Interviewer: The target is a bacterial DUF3127 domain-containing protein: MFKISGILKVKNDTVQVSEKFSKREFVLTDNASMYPQDIMFQLTQDKCSLIDGFNMQDQIEVSFNLRGREWTSPQGEVKYFNTLEAWRIEKVGTPSMGGGIPSGGPTAMSLDPIATPSASTAPSDDDDLPF

The starting binder is: SNMSPEEAAYEYYDAATYIEEGGVFSEKEIEELFREIDRLVNEGKAEEARKLVLKYLDEYEERLKNQ

The predicted pose of the binder on its target:
Amino acid sequence: MFKISGILKVKNDTVQVSEKFSKREFVLTDNASMYPQDIMFQLTQDKCSLIDGFNMQDQIEVSFNLRGREWTSPQGEVKYFNTLEAWRIEKVGTPSMGGGIPSGGPTAMSLDPIATPSASTAPSDDDDLPF
Amino acid sequence: SNMSPEEAAYEYYDAATYIEEGGVFSEKEIEELFREIDRLVNEGKAEEARKLVLKYLDEYEERLKNQ
């Protein structure tokens, strides 16, 4: 299990890869160093809606799995498919930004980004029609 | 339908991974799914691989409803 925080740079539309399989790509900018990295993630099926509540330029935290598969073409060329499969997306600064104490007093409780809360509600599957 | 063999392999492996993560198939069933996708795509039978994936997606939905 992996997590990364960054700025939502691109939110693509959901695409139907086949009759019953959909996916959606988005791009996060990780600017933790002087060389920002634009990192593409994907969502599949019912998880394609996870990004709906987020706007470009939002600071988000993405929980994901790293996927990899080897493919050998009919011509014998070996390739590796790597995918970052997101399964949770949270806005940084949801009620306890930086995992800190809500700012009841003005100004003082500026916070440590290490303590990001992981409060999420599982998505409802009442209306799951990815196919 | 207009996917190259490489695109087909990529996309069908994505779908098979989704099916695997659903947890409604045995490890043996999942191994067979991946093996058959690989065989069909590399034999130039991408439409048969698509149909296989669709069959597993239908069965996946059915098994979820029966849990």

Every structure and binding effect here is predicted from modelled interfaces rather than measured.

The first step is D to L at position 14. The binder's D14 touches target F21, forms a salt bridge with K23 and hydrogen-bonds to Q42. If this were the only difference, would binding remain the same?

Designer: No, it is predicted to increase, and this becomes the working design. L14 rests against target F21, Q42 and T83. A nonpolar side chain probably suits this spot beside an aromatic ring well enough to outweigh the lost polar bonds.

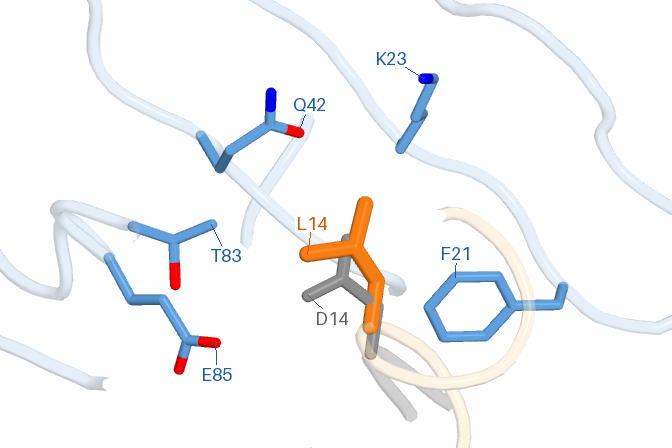
D to L at position 14, with the old side chain gray, the new one orange, and target residues including F21, Q42 and T83 blue. In every panel, a dashed line is a polar contact in that particular model; the description keeps to bonds found in a majority of the models.

Interviewer: The binder's L57 lies against target K20 and F21. Should L to E at position 57 go into affinity maturation?

Designer: No, it seems to undermine predicted binding severely, so leucine stays. E57 keeps target K20 but loses F21, suggesting that a charge cannot replace the hydrophobic contact.

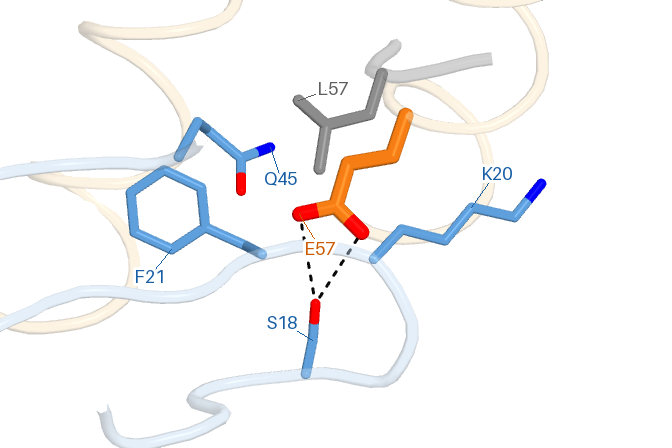
L to E at position 57, with target K20 and F21.

Interviewer: How does binding shift, if at all, with L to H at position 14, where leucine meets target F21, Q42 and T83?

Designer: The prediction shifts downward, so L14 stays. Histidine hydrogen-bonds to target Q42 and E85 and touches T44, but leaves F21 and T83. Again, nonpolar packing appears to be worth more here than polar bonds.

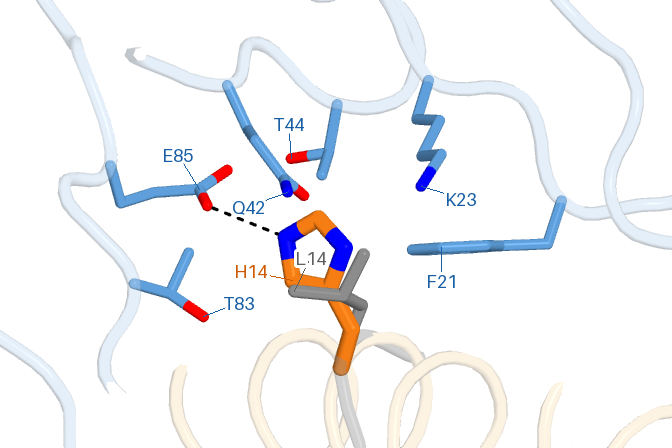
L to H at position 14, with target F21, Q42 and E85.

Interviewer: Next come Y to F at position 13 and T to W at position 17. The binder's Y13 touches target R69, F81 and T83, hydrogen-bonding to T83 and the R67 backbone. Its T17 touches target R67. Does the pair strengthen the binder's hold?

Designer: Yes, modelled binding strengthens, and both swaps carry forward. F13 meets target R69, W71 and F81, while W17 spreads across target R67, G68, R69 and T83. Its broad ring plausibly suits the arginines' long side chains, though this step alone cannot assign credit.

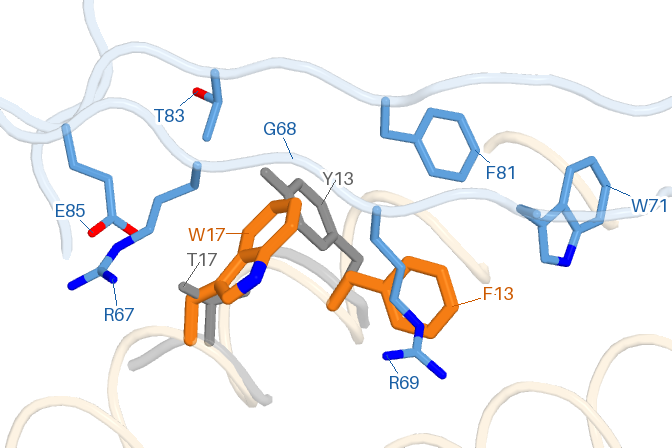
Y to F at position 13 and T to W at position 17, with target R67, R69, W71 and F81.

Interviewer: With F13 against target R69, W71 and F81, is F to Y at position 13 a gain-of-affinity swap?

Designer: No, computed affinity is about unchanged, and F13 stays. Tyrosine keeps those neighbors and adds a hydrogen bond to target R69. Since either ring serves, the previous gain likely comes from the binder's W17.

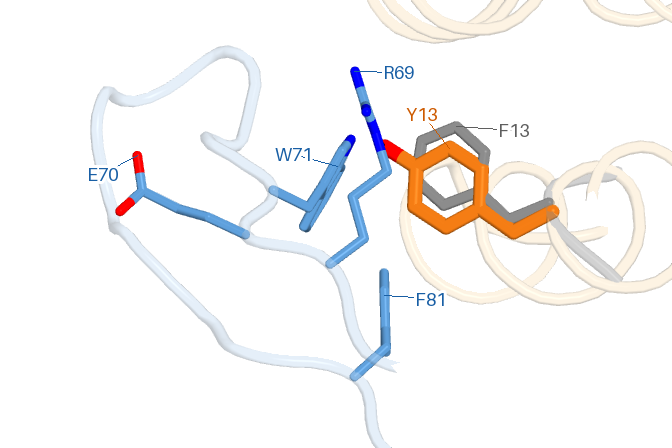
F to Y at position 13, with target R69, W71 and F81.

Interviewer: The binder's E21 forms a salt bridge with target R67. How's binding affected by E to G at position 21?

Designer: Positively, in the prediction, so G21 joins the working design. Glycine only grazes target R67, which now pairs with the binder's E20, and the binder's N42 regains a hydrogen bond to target W71. Removing the side chain may let the interface settle better.

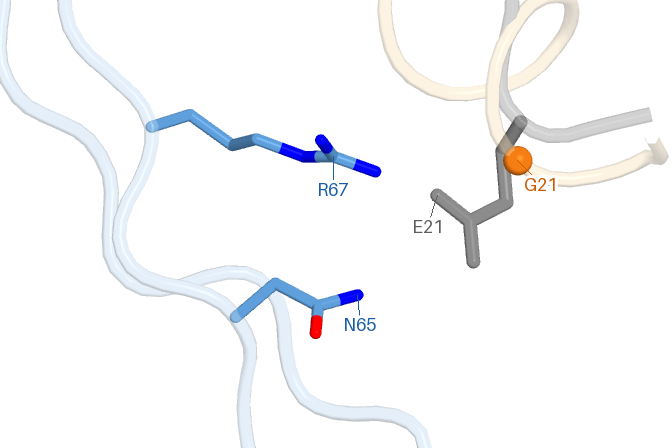
E to G at position 21, with target N65 and R67.

Interviewer: Take E to L at position 6 with R to T at position 50. E6 touches target W71 and F81 and pairs with K79, while R50 just brushes target S18 and E19. With only these differences, would binding stay the same?

Designer: No, it is expected to decrease, and neither is kept. L6 retains the aromatic contacts but loses target K79, and T50 reaches target P130 and F131. The lost salt bridge could be responsible, but the swaps aren't separated.

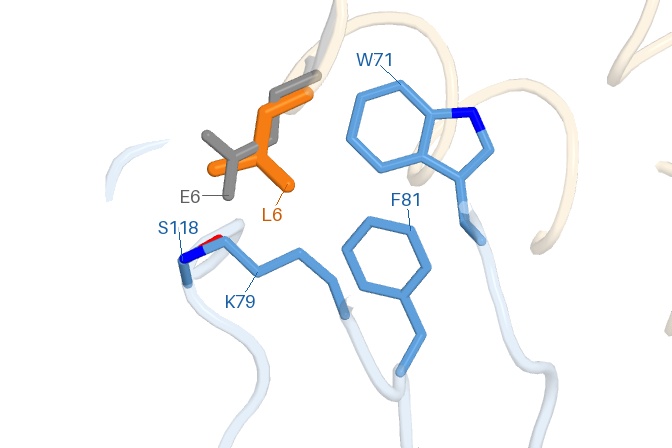
E to L at position 6, with target W71, K79 and F81 and the old binder overlaid on the new pose.

Interviewer: F13 sits against target R69, W71 and F81, and L54 against target E19 and K20. Should F to Y at position 13 plus L to Y at position 54 go into affinity maturation?

Designer: They're optional, as predicted binding seems unaffected, and the working design stands. Y13 hydrogen-bonds to target R69, and Y54 to target S18 and the E19 backbone. Packing lost elsewhere, including between binder L57 and target F21, may offset those bonds.

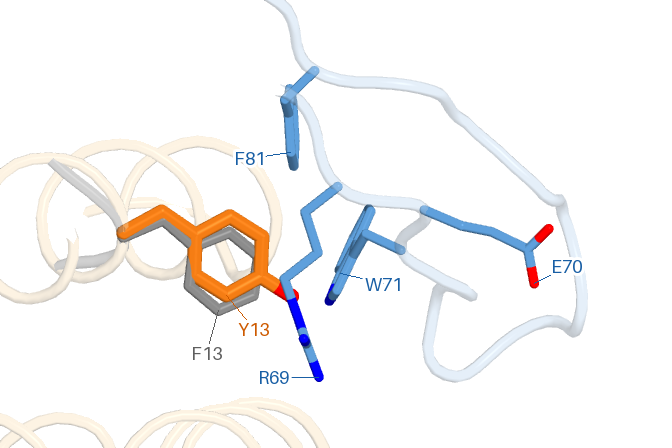
F to Y at position 13, with target R69, W71 and F81.

Interviewer: How does binding shift with R to Y at position 50 and L to N at position 54? The arginine skims target S18 and E19, and the leucine contacts target E19 and K20.

Designer: The prediction hardly shifts, so neither carries forward. Y50 hydrogen-bonds to the backbone of target E19, and N54 to target S18 and the K20 backbone. Such bonds may do little more than replace bonds to water.

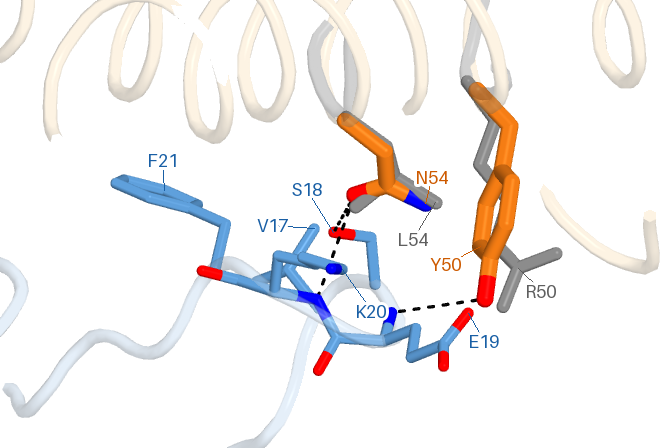
R to Y at position 50 and L to N at position 54, with target S18, E19 and K20 and the old binder overlaid on the new pose.

Interviewer: The binder's E6 and D58 form salt bridges with target K79 and K20, respectively. Do E to W at position 6 and D to E at position 58 strengthen its hold?

Designer: No, modelled binding gets much weaker, and both are dropped. Each new side chain still touches its lysine, but neither forms a salt bridge. Those losses probably matter, though each swap's share is unknown.

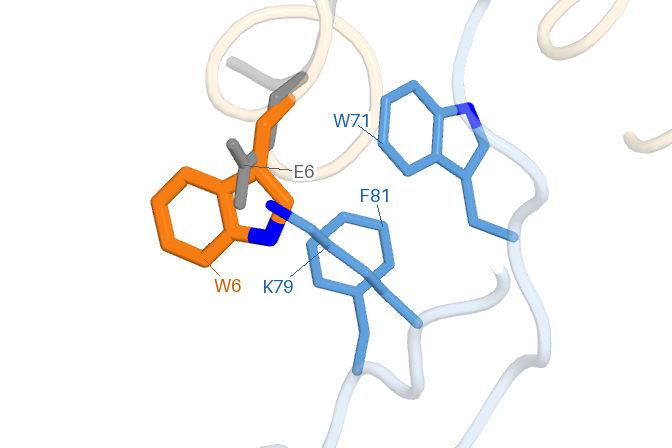
E to W at position 6, with target W71, K79 and F81.

Interviewer: E11 touches target V17 and pairs with K23, while W17 covers target R67, G68, R69 and T83. Is E to I at position 11 with W to D at position 17 a gain-of-affinity combination?

Designer: No, it sharply reduces computed affinity, and neither stays. I11 touches target K23 without a salt bridge. D17 gains one with target R69 but sits near the like-charged E85 and covers less surface. Either swap could contribute.

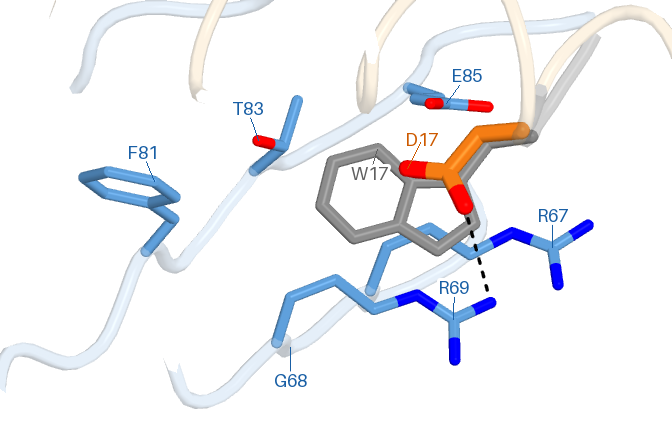
W to D at position 17, with target R67, R69 and E85.

Interviewer: How's binding affected by E to G at position 11 alone, replacing the glutamate beside target V17 and K23?

Designer: Negatively, by prediction, so E11 stays. Glycine makes no lasting target contact. The glutamate's packing and salt bridge likely both help, and glycine may also loosen the middle of the helix.

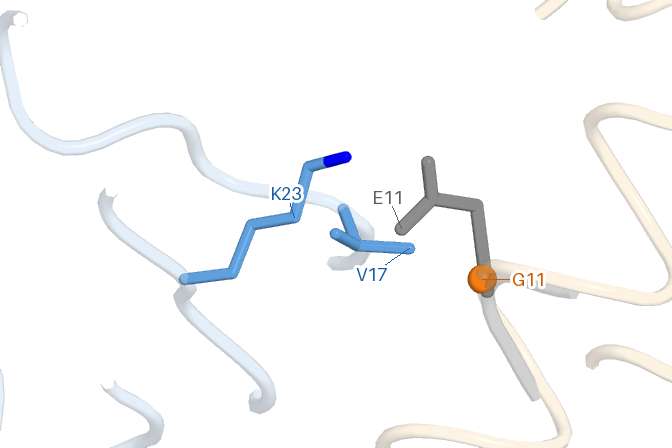
E to G at position 11, with target V17 and K23.

Interviewer: F13 still meets target R69, W71 and F81. If F to Y at position 13 were the only difference from the working design, now carrying G21, would binding remain the same?

Designer: Yes, it is expected to stay about the same, and F13 remains. The hydroxyl again bonds to target R69, but the shared ring seems to be what counts.

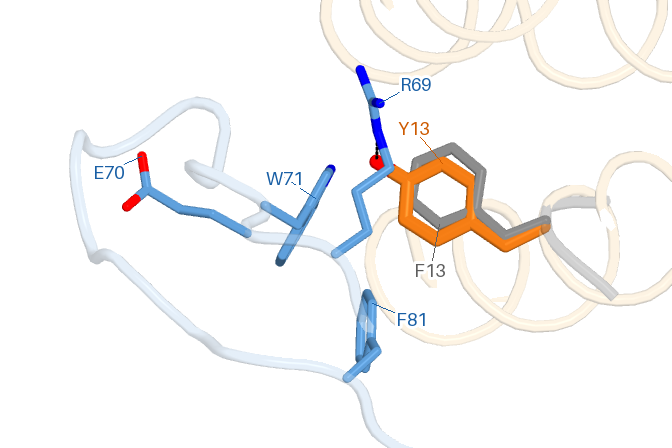
F to Y at position 13, with target R69, W71 and F81.

Interviewer: The binder's Y18 leans on target T44 and Q45. Should Y to L at position 18 go into affinity maturation?

Designer: No, it seems to undermine modelled binding, so Y18 stays. Leucine keeps target Q45 but trades T44 for F21. The longer, partly polar tyrosine may fit this polar patch better.

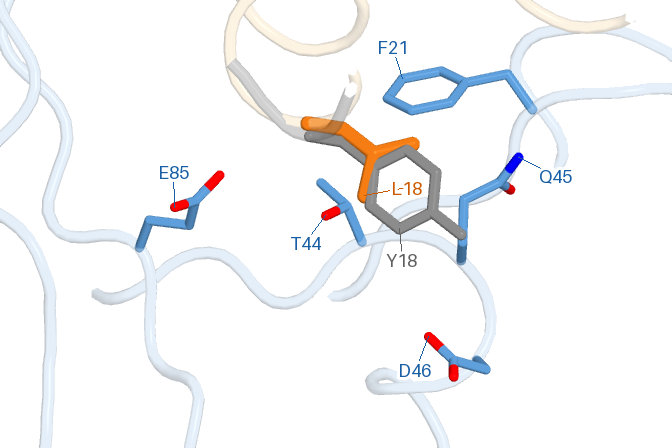
Y to L at position 18, with target F21, T44 and Q45.

Interviewer: Can you tell me how binding shifts with L to F at position 57, where leucine contacts target K20 and F21?

Designer: Predicted binding doesn't really shift, and L57 stays. Phenylalanine keeps both contacts and adds target Q45, so a larger hydrophobic side chain appears to be tolerated.

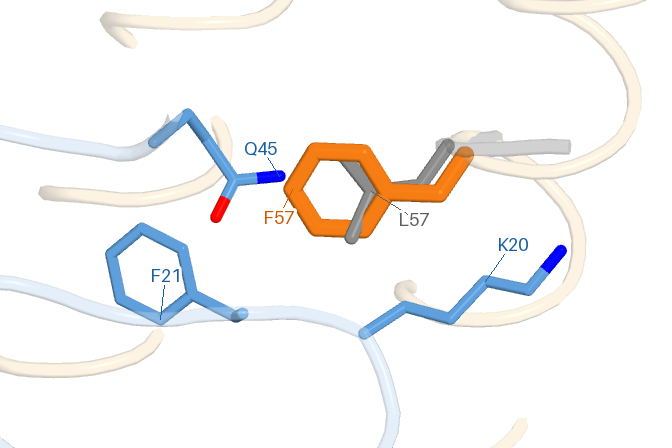
L to F at position 57, with target K20, F21 and Q45.

Interviewer: Starting from that same leucine against target K20 and F21, does L to Y at position 57 strengthen the hold?

Designer: No, computed binding gets weaker, so leucine remains. Tyrosine touches target K20 and Q45 but, like glutamate, loses F21. Accommodating its hydroxyl may draw the ring away.

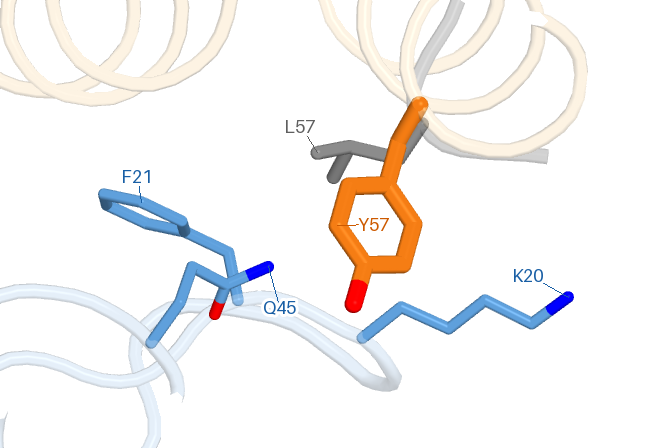
L to Y at position 57, with target K20, F21 and Q45.

Interviewer: The binder's W17 spans target R67, G68, R69 and T83. Is W to E at position 17 a gain-of-affinity swap?

Designer: No, it greatly reduces predicted affinity, and W17 stays. Glutamate touches only target R67, and the binder's Y10 and L14 lose their contacts with target T83. Despite its arginines, this patch seems to favor a broad ring over an opposite charge.

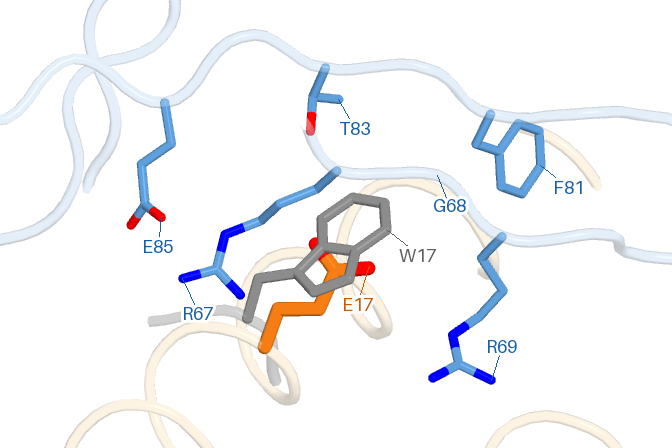
W to E at position 17, with target R67, R69 and T83.

Interviewer: Which variant ranks best overall?

Designer: The one with D to L at position 14, Y to F at position 13, T to W at position 17 and E to G at position 21. It is predicted to bind far better than the start, with a confidently modelled interface: SNMSPEEAAYEYFLAAWYIEGGGVFSEKEIEELFREIDRLVNEGKAEEARKLVLKYLDEYEERLKNQ

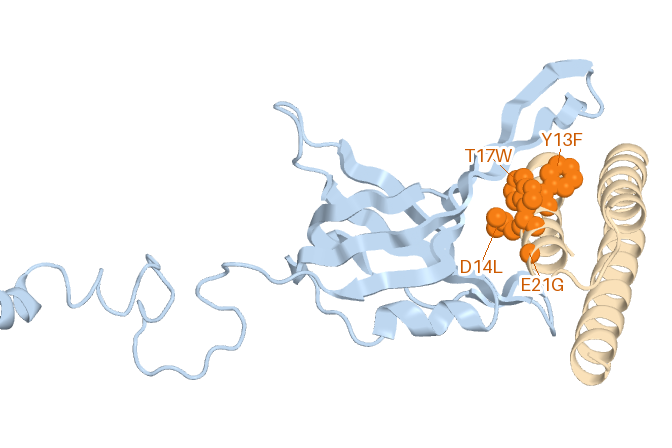
The whole final complex, with the target pale blue, the binder pale orange and side chains that differ from the start as orange spheres.

Interviewer: What does this target want from a binder?

Designer: The predictions favor a nonpolar, aromatic face on the binder's first helix. That means tryptophan at 17 across target R67 to R69, leucine at 14 against target F21 and T83, phenylalanine or tyrosine at 13 beside target W71 and F81, and tyrosine at 18 on target T44 and Q45. Glycine is preferred to glutamate at binder position 21. On the third helix, leucine or phenylalanine at 57 suits target F21.

Around that core, they favor keeping the binder's E11, E6 and D58 paired with target K23, K79 and K20, respectively, though the evidence for E6 and D58 comes only from combined swaps. Binder positions 50 and 54 look more forgiving. The predictions argue against acids at 17, aspartate or histidine at 14, glutamate or tyrosine at 57, leucine at 18 and glycine at 11, and they give little reward for extra hydrogen bonds alone.